# Side-chain changes in a nanobody against a bacterial RNA-binding protein

The surface covered by the binder is a largely helical face of a bacterial RNA-binding protein, where hydrophobic side chains lie among polar and charged ones. The binder is a nanobody, with three loops (CDR1 to CDR3) on a supporting framework. Every structure and binding effect described here was predicted by computation, and none was measured.

Target sequence: MVELEKVLLNLVTPMVEEANSLDVRQMPSLNENEIILYVYAKSEDVARLIGRQGSMASALRQMMSIASRIEDKKITIKFETLTL

Starting nanobody: QVQLQESGGGLVQPGGSLRLSCAASGSISSFLAIGWYRQPPGKQREWVATILSNGNTFYADSVKGRFAISRDNAKNTVYLQMNDLKPEDTAVYYCNAVSLWSQSWGQGTQVTVSS

Backbone model:
């Protein structure tokens, strides 16, 4: 729960230029079989974290599945651009 | 907790090759991801490559096709094979490992590509 936010933060922090603008939160889900994590960052860093054709976002999702030890749950990671 | 030690850097001519090693002082089975980052002179640190605990690999566009990341579980070591090196690859290369509880950085190894 809290640890998942910290794990994702630790994974993304070295990939961004503006770490001070970076924030990771787990949001409520209506579906018990779903875990939703939001990553907030500046525009260029969001693009970097998604990667070409979503390849980096897919990698982060795979890592979070392993970290959660939840093989039957869907891990959803969403990225939001912060406006200063 | 776990210490990382990079080695294999040095001076090389353009077109040359180097293999970097990142040796862990303890078990690497608890790491989710191990990656290489580099800091070119006067620039911010940038991501190079990552290998996940499931074996999947990812690369920055600037190194795709030239660099290959791999791991040897028996030796608790991750490698970065760098081929067709260019002057813009000159940087201090750092190893980073992320676990459920922490992350660890190595001290860095200098790679200089100079004609």
């Amino acid at each position: 729960m809290v640890e998942l936010e910290k794990v994702l933060l630790n994974l993304v922090t070295p990939m961004v230029e503006e770490a001070n603008s970076l924030d990771v939160r787990q949001m409520p889900s209506l579906n018990e079989n779903e875990i939703i994590l939001y990553v907030y960052a500046k525009s260029e860093d969001v693009a970097r974290l998604i990667g070409r054709q979503g390849s980096m976002a897919s990698a982060l999702r795979q890592m979070m599945s392993i970290a959660s030890r939840i093989e039957d749950k869907k891990i959803t990671i969403k990225f939001e651009t912060l406006t200063l | 907790q776990v210490q990382l030690q990079e080695s294999g850097g040095g001076l090389v001519q353009p077109g040359g090759s180097l293999r970097l090693s990142c040796a862990a002082s303890g078990s690497i089975s608890s790491f989710l991801a191990i990656g290489w980052y580099r800091q070119p002179p006067g620039k911010q640190r940038e991501w190079v490559a990552t290998i996940l605990s499931n074996g999947n690999t990812f690369y920055a566009d600037s190194v795709k096709g030239r660099f290959a990341i791999s791991r040897d579980n028996a030796k608790n070591t991750v490698y970065l094979q760098m081929n067709d090196l260019k002057p813009e690859d000159t940087a201090v290369y750092y190893c980073n490992a992320v676990s459920l509880w922490s992350q660890s950085w190595g001290q860095g190894t200098q790679v200089t590509v100079s004609s």

Numbering runs sequentially along each chain and follows no antibody scheme. Initially, CDR2 lay against the target's Ala59, Gln62, Met63 and Ile66, CDR1 against Ile66 and Ala67, and CDR3 against Asn10, Leu11 and Ala67. The framework met the target's Pro14, Arg52 and Met56. Each candidate was made from, and compared with, the best design so far, called the baseline.

## 1. L52F and N54K

In CDR2, Leu52 packed against the target's Met63, and Asn54 against Ile66. The verdict on L52F with N54K was improved predicted binding, and the candidate became the baseline. Phe52 reached the target's Leu11, Met63, Ile66 and Ala67, while Lys54 only grazed Ile66 and Arg69. The framework gained contacts with the target's Met15 and Arg48, although the binder's Asn56 lost its hydrogen bond to Gln62. The aromatic ring's wider hydrophobic coverage was a plausible cause, but neither change was isolated.

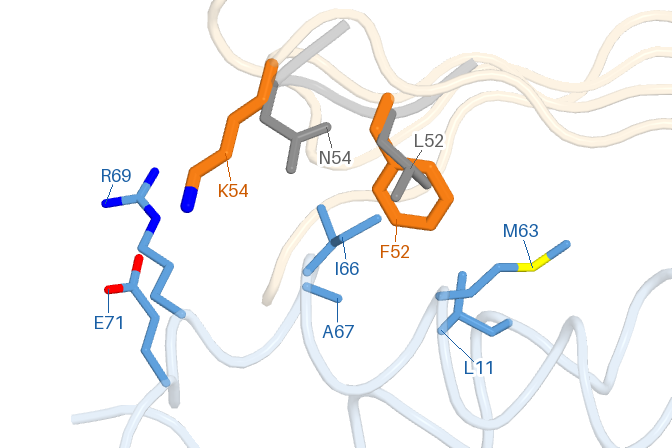
L52F and N54K near the target's Leu11, Met63, Ile66 and Arg69, with old side chains gray, new ones orange and target residues blue. The close-ups each come from a single predicted structure, whose polar contacts are dashed; only those that persist from model to model count as bonds in the text.

## 2. F52W and N56D

Phe52 covered the target's hydrophobic patch around Met63, and Asn56, also in CDR2, touched Ile66. The F52W, N56D variant showed a large loss of predicted affinity. No reliable binding arrangement emerged. The bulkier indole may have fitted poorly, though the new negative charge could also have contributed.

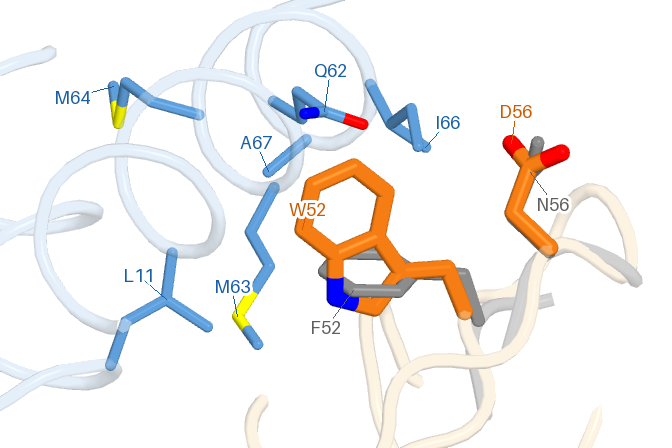
F52W and N56D on the baseline pose, near the target's Leu11, Met63 and Ile66.

## 3. L32W and Q103N

Leu32 in CDR1 rested on the target's Ala67, and Gln103 in CDR3 on Thr13. Taken together, L32W and Q103N appeared to disfavor predicted binding strongly. The nanobody could not be placed with confidence. Tryptophan may have crowded the space beside Ala67, or the shorter asparagine may have fallen short of Thr13.

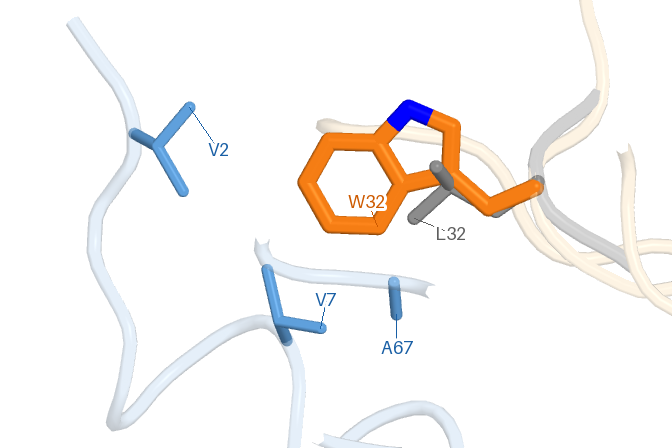
L32W on the baseline pose, near the target's Val2, Val7 and Ala67.

## 4. L32W, V98L and S99G

Here L32W, at the contact with the target's Ala67, accompanied V98L and S99G in CDR3, where Val98 packed against the target's Asn10 and Ser99 brushed it. The verdict was sharply reduced predicted binding, with no dependable pose. Two setbacks sharing Trp32 cast suspicion on its bulk, although a larger residue at 98 or a more flexible loop could also have been responsible.

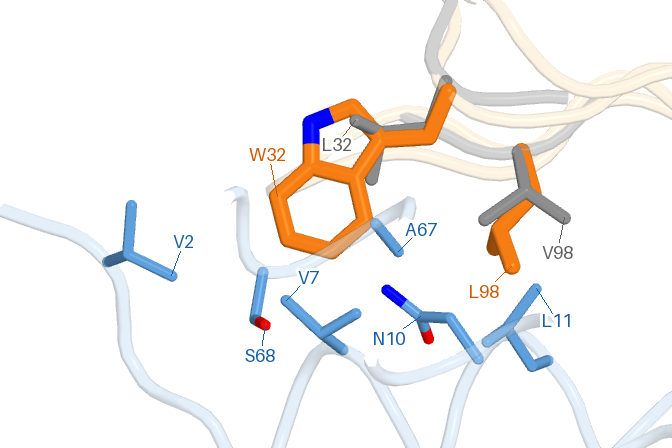
L32W and V98L on the baseline pose, near the target's Asn10, Leu11 and Ala67.

## 5. F52L and N96R

F52L returned the residue over the target's Met63 patch to leucine, while N96R replaced a CDR3 asparagine lying against the target's Pro14. Predicted affinity fell steeply, and the complex was left uncertain. Leucine probably covered less of the patch, but it had supported a pose in the starting design, so the long, charged arginine or the neighboring Lys54 may also have mattered.

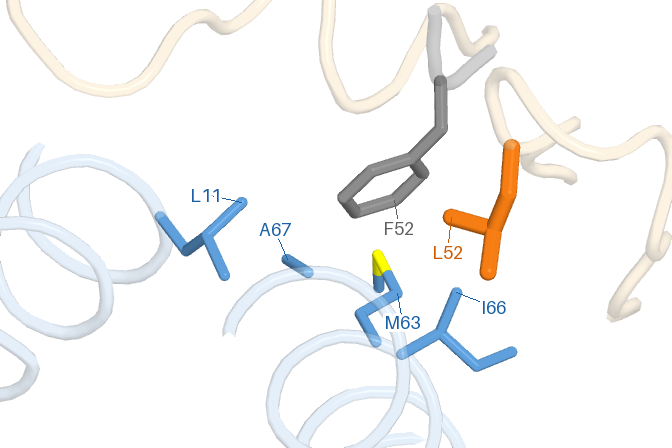
F52L beside the target's Leu11, Met63, Ile66 and Ala67.

## 6. L32P, F52G and K54E

Leu32 touched the target's Ala67, Phe52 spanned Leu11, Met63, Ile66 and Ala67, and Lys54 skimmed Ile66 and Arg69. As a set, L32P, F52G and K54E were strongly unfavorable to modelled binding. No convincing pose was found. Glycine removed the packing side chain and proline may have distorted CDR1, so any benefit of glutamate near the target's Arg69 could not be judged.

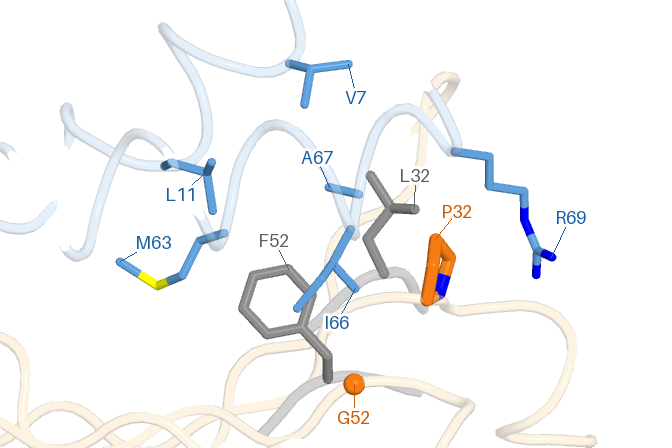
F52G and L32P near the target's Leu11, Met63, Ile66 and Ala67.

## 7. F52N and N56L

These changes made position 52, over the target's Met63 patch, polar, and position 56, against Ile66, hydrophobic. The verdict on the pair was much weaker predicted binding, without a trustworthy pose. Asparagine presumably suited the nonpolar patch poorly, and leucine nearby did not compensate.

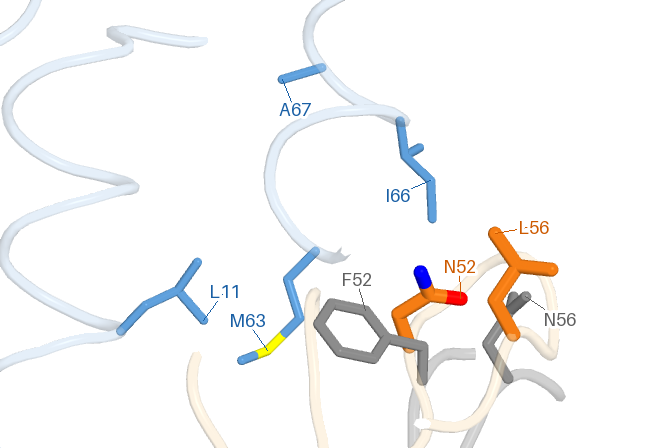
F52N and N56L near the target's Leu11, Met63, Ile66 and Ala67.

## 8. F52L, F58H and N96D

Besides Phe52 on the target's Met63 patch, this candidate altered CDR2's Phe58, which lay on Gln62, Met63 and Ile66, and Asn96, which met Pro14. The variant suffered a large loss of predicted affinity and had no well-defined placement. All three changes reduced hydrophobic surface or added charge at largely nonpolar contacts, so any could have contributed.

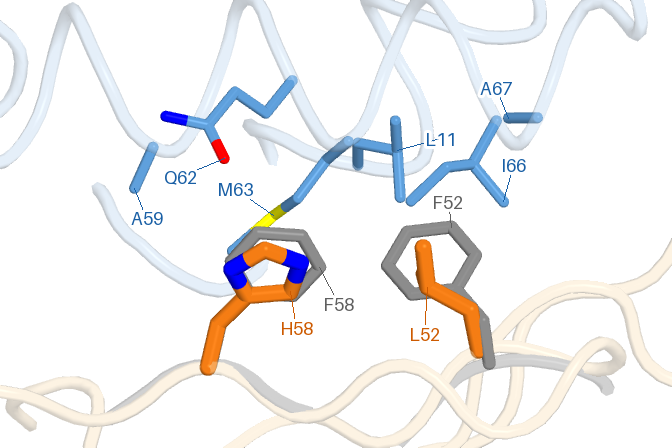
F52L and F58H on the baseline pose, near the target's Gln62, Met63 and Ile66.

## 9. F52L and F58Y

Both CDR2 phenylalanines touched the target's Met63 and Ile66. One became leucine, and the other gained a hydroxyl as tyrosine. In combination, F52L and F58Y appeared to disfavor predicted binding heavily, and the pose was again unresolved. Every candidate that had replaced Phe52 had now fared badly, suggesting that this baseline depended on it, though it was never changed alone.

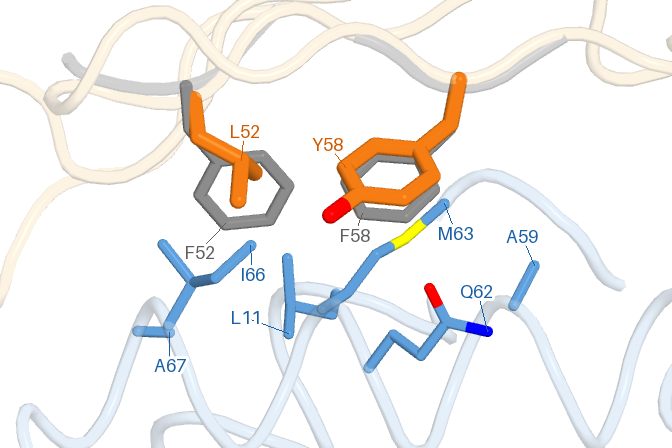
F58Y and F52L on the baseline pose, near the target's Ala59, Gln62, Met63 and Ile66.

## 10. Q103I

Gln103 in CDR3 lay against the target's Thr13. The verdict on Q103I was improved predicted binding, and it was carried forward. Ile103 kept that contact and added the target's Asn10. A branched hydrocarbon probably packed better against the nonpolar parts of these residues than a flexible amide had.

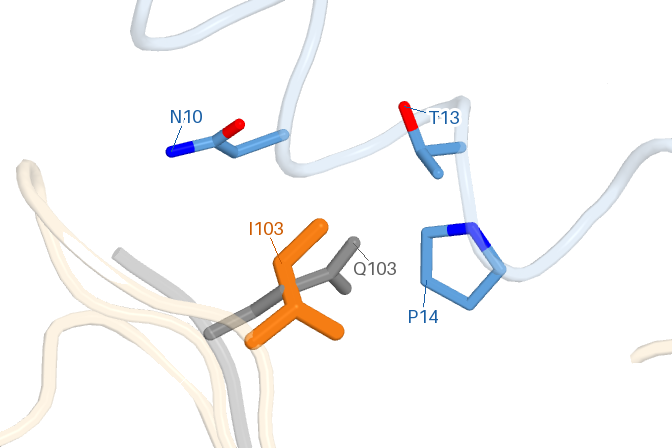
Q103I beside the target's Asn10, Thr13 and Pro14.

## 11. N56D

Asn56 in CDR2 touched the target's Ile66. The N56D variant had about the same predicted affinity and was not retained. The similarly shaped Asp56 kept the contact, and the binder's Trp101 picked up the target's Lys6. This tolerance of charge made F52W the likelier cause of the loss in candidate 2.

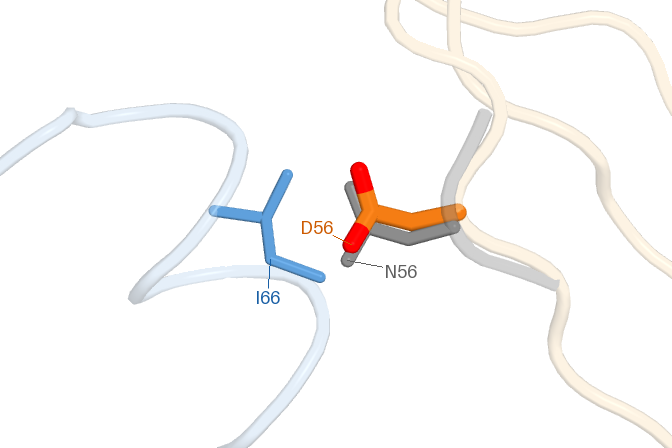
N56D beside the target's Ile66.

## 12. F58E and N96A

Phe58 packed against the target's Gln62, Met63 and Ile66, and Asn96 against Pro14. Taken together, F58E and N96A were strongly detrimental to computed binding. The nanobody shifted, leaving Glu58 only glancing contacts with the target's Ser58 and Gln62, and Ala96 no persistent partner. The binder's Trp47 lost Met63 and Phe52 lost Leu11, although Val98 gained Leu11. Replacing a ring with a carboxylate probably weakened the hydrophobic cluster, but the alanine may have shared the blame.

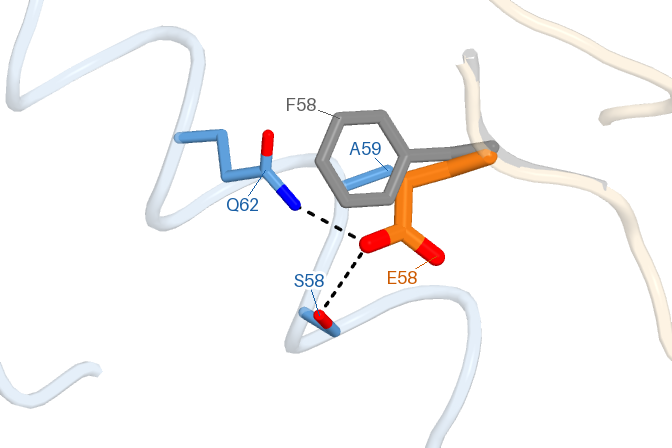
F58E near the target's Ser58, Ala59 and Gln62, with the baseline laid onto the new pose.

## 13. K54N and F58Y

Lys54 sat close to the like charge of the target's Arg69, while Phe58 lay on Gln62, Met63 and Ile66. The verdict on K54N with F58Y was stronger predicted binding, giving a new baseline.

The pose shifted. Asn54 hydrogen-bonded to the target's Gln62 and packed against Met63, while Tyr58 lay on Ser55, Met56 and Ala59 and hydrogen-bonded to the backbone of Ser55. The binder's Leu32 gained Ile66 and Thr50 gained Met15, whereas Gln44 lost its hydrogen bond to Arg48. Relief of charge repulsion may have helped, but the two changes could not be separated.

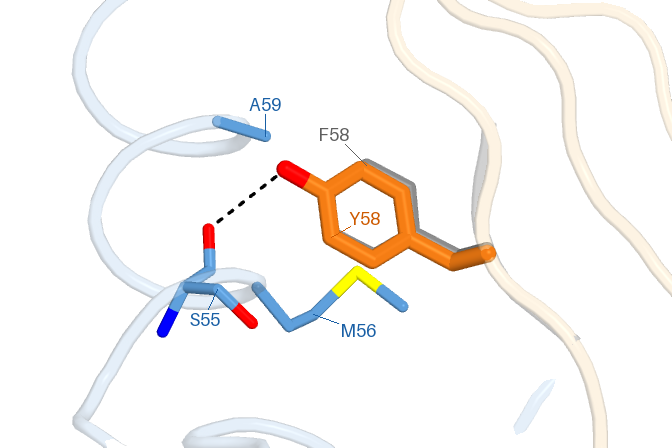
F58Y near the target's Ser55, Met56 and Ala59, with the previous baseline laid onto the new pose.

## 14. N96A

By now Asn96 in CDR3 only brushed the target's Pro14. The N96A variant lost predicted affinity and was set aside. Ala96 made no lasting contact with the target. So faint an interaction hardly explained the loss; the asparagine may instead have helped to shape CDR3.

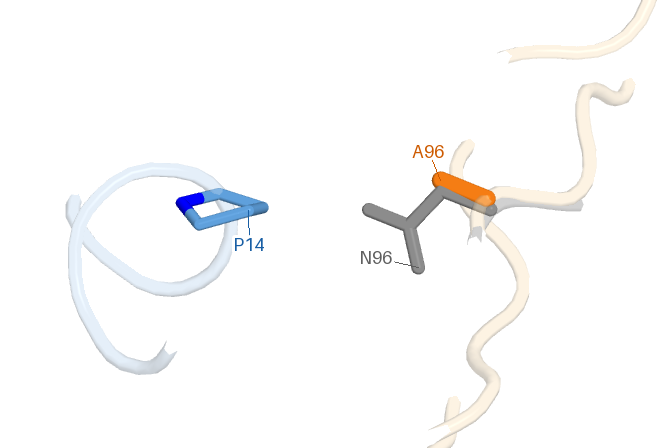
N96A beside the target's Pro14.

## 15. S53N, S102E and I103L

Ser53 in CDR2 grazed the target's Met63 and Ile66. In CDR3, Ser102 grazed Asn10, and Ile103 packed against Asn10 and Pro14. Collectively, S53N, S102E and I103L appeared neutral for predicted binding, and the baseline stood. Asn53 packed more fully, Glu102 stayed peripheral, and Leu103 kept isoleucine's partners. The binder's Leu100 gained the target's Ile70, while Trp47 lost Arg48. Either each change was tolerated or their effects cancelled.

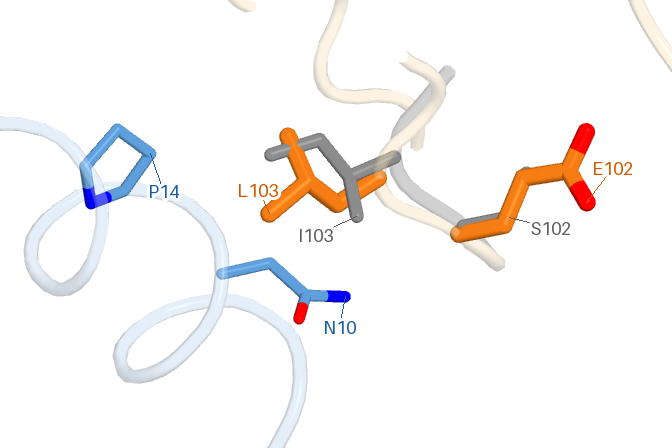
I103L and S102E beside the target's Asn10 and Pro14.

## 16. S102A

Ser102 made only marginal contact with the target's Asn10. The verdict on S102A was essentially unchanged predicted binding, so serine stayed. Alanine touched Asn10 just as lightly, suggesting that the hydroxyl contributed little.

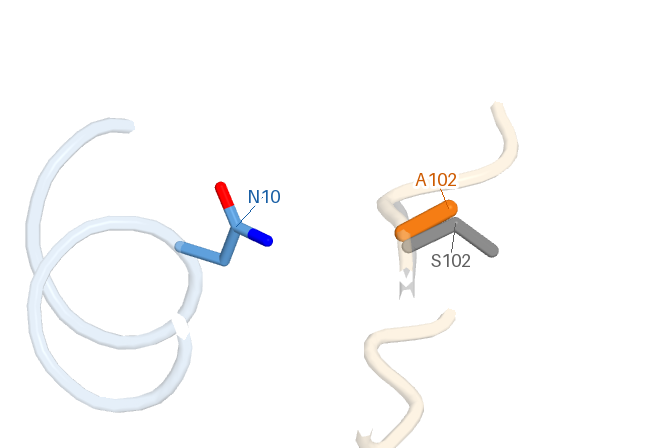
S102A beside the target's Asn10.

## 17. S53I, N54Y and W101Y

Ser53 skimmed the target's Met63 and Ile66, Asn54 hydrogen-bonded to Gln62 and touched Met63, and Trp101 in CDR3 lay on Met1 and Val2. The S53I, N54Y, W101Y variant gained predicted affinity and became the baseline. Ile53 packed against the target's Met63, Tyr54 spread across Gln62, Met63 and Ile66, and Tyr101 retained only Val2. Added hydrophobic packing in CDR2 may have outweighed the lost hydrogen bond, though no single change could be credited.

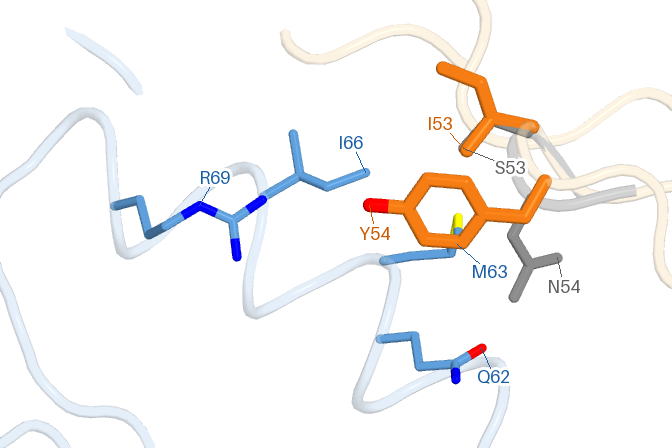
N54Y and S53I beside the target's Gln62, Met63, Ile66 and Arg69.

## 18. L32Y and S102H

Leu32 now packed against the target's Met63 and Ile66, while Ser102 remained at the fringe of Asn10. Taken together, L32Y and S102H appeared to disfavor predicted binding markedly, and both were dropped. The new residues kept the same partners, and the binder's Tyr101 lost the target's Val2. These contacts did not account for so large a loss, though it echoed the earlier candidates with a bulky ring at position 32.

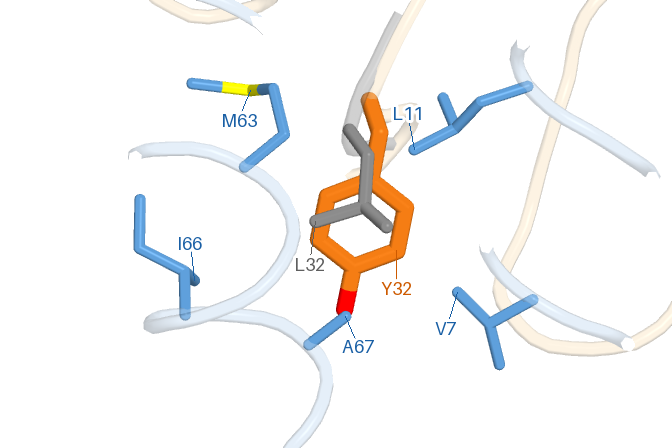
L32Y near the target's Leu11, Met63, Ile66 and Ala67.

## 19. Y58F

Tyr58 packed against the target's Ser55, Met56 and Ala59 and hydrogen-bonded to the backbone of Ser55. The verdict on Y58F was improved predicted binding, and it was adopted. Phe58 kept the packing without the hydrogen bond, which perhaps had not repaid the cost of taking the hydroxyl out of water. In hindsight, K54N became the likelier source of the gain in candidate 13.

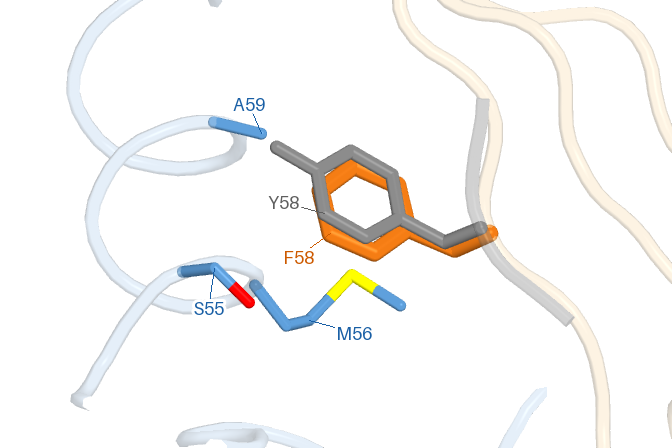
Y58F beside the target's Ser55, Met56 and Ala59.

## What the target wants from a binder

Candidate 19 was the best design overall, with a confidently modelled interface and far better predicted binding than the start. It carried L52F, S53I, N54Y, W101Y and Q103I.

Final nanobody: QVQLQESGGGLVQPGGSLRLSCAASGSISSFLAIGWYRQPPGKQREWVATIFIYGNTFYADSVKGRFAISRDNAKNTVYLQMNDLKPEDTAVYYCNAVSLYSISWGQGTQVTVSS

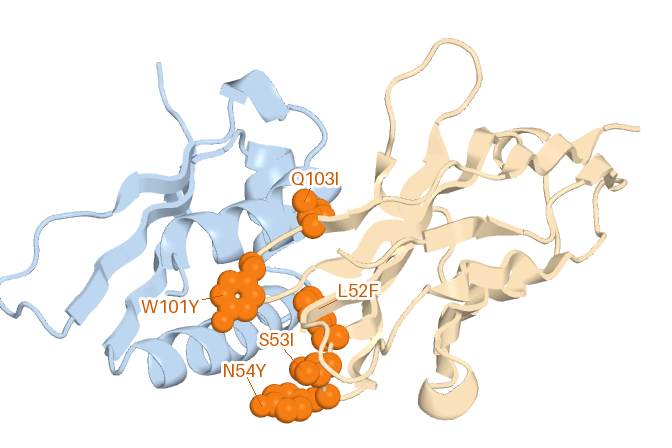
The final complex, with the target pale blue, the binder pale orange and side chains differing from the start shown as orange spheres.

The predictions favored a hydrophobic, largely aromatic CDR2. Phe52 ended against the target's Met56, Ala59, Leu60 and Met63, and Phe58 against Ser55, Met56 and Ala59, where it outperformed tyrosine. Ile53 and Tyr54, introduced together, joined Leu32 around the target's Met63 and Ile66.

In CDR3, the predictions favored isoleucine over glutamine at position 103, beside the target's Asn10, with leucine apparently tolerated, and asparagine over alanine at 96. Val98 covered the target's Asn10 and Leu11, Leu100 reached Val2, Ala67 and Ile70, and Tyr101 touched Val2. In the framework, Tyr37 and Trp105 met the target's Pro14, and Trp47 met Met15, Arg48 and Met56. Binder position 56 accepted aspartate and 102 accepted alanine, without predicted benefit.

The predictions argued against replacing Phe52, placing large rings or proline at 32, putting glutamate at 58, or leaving a positive charge at 54 near the target's Arg69, although all these cautions came from combined changes. Overall, they favored well-fitted nonpolar side chains on the target's helices, even at the cost of a hydrogen bond.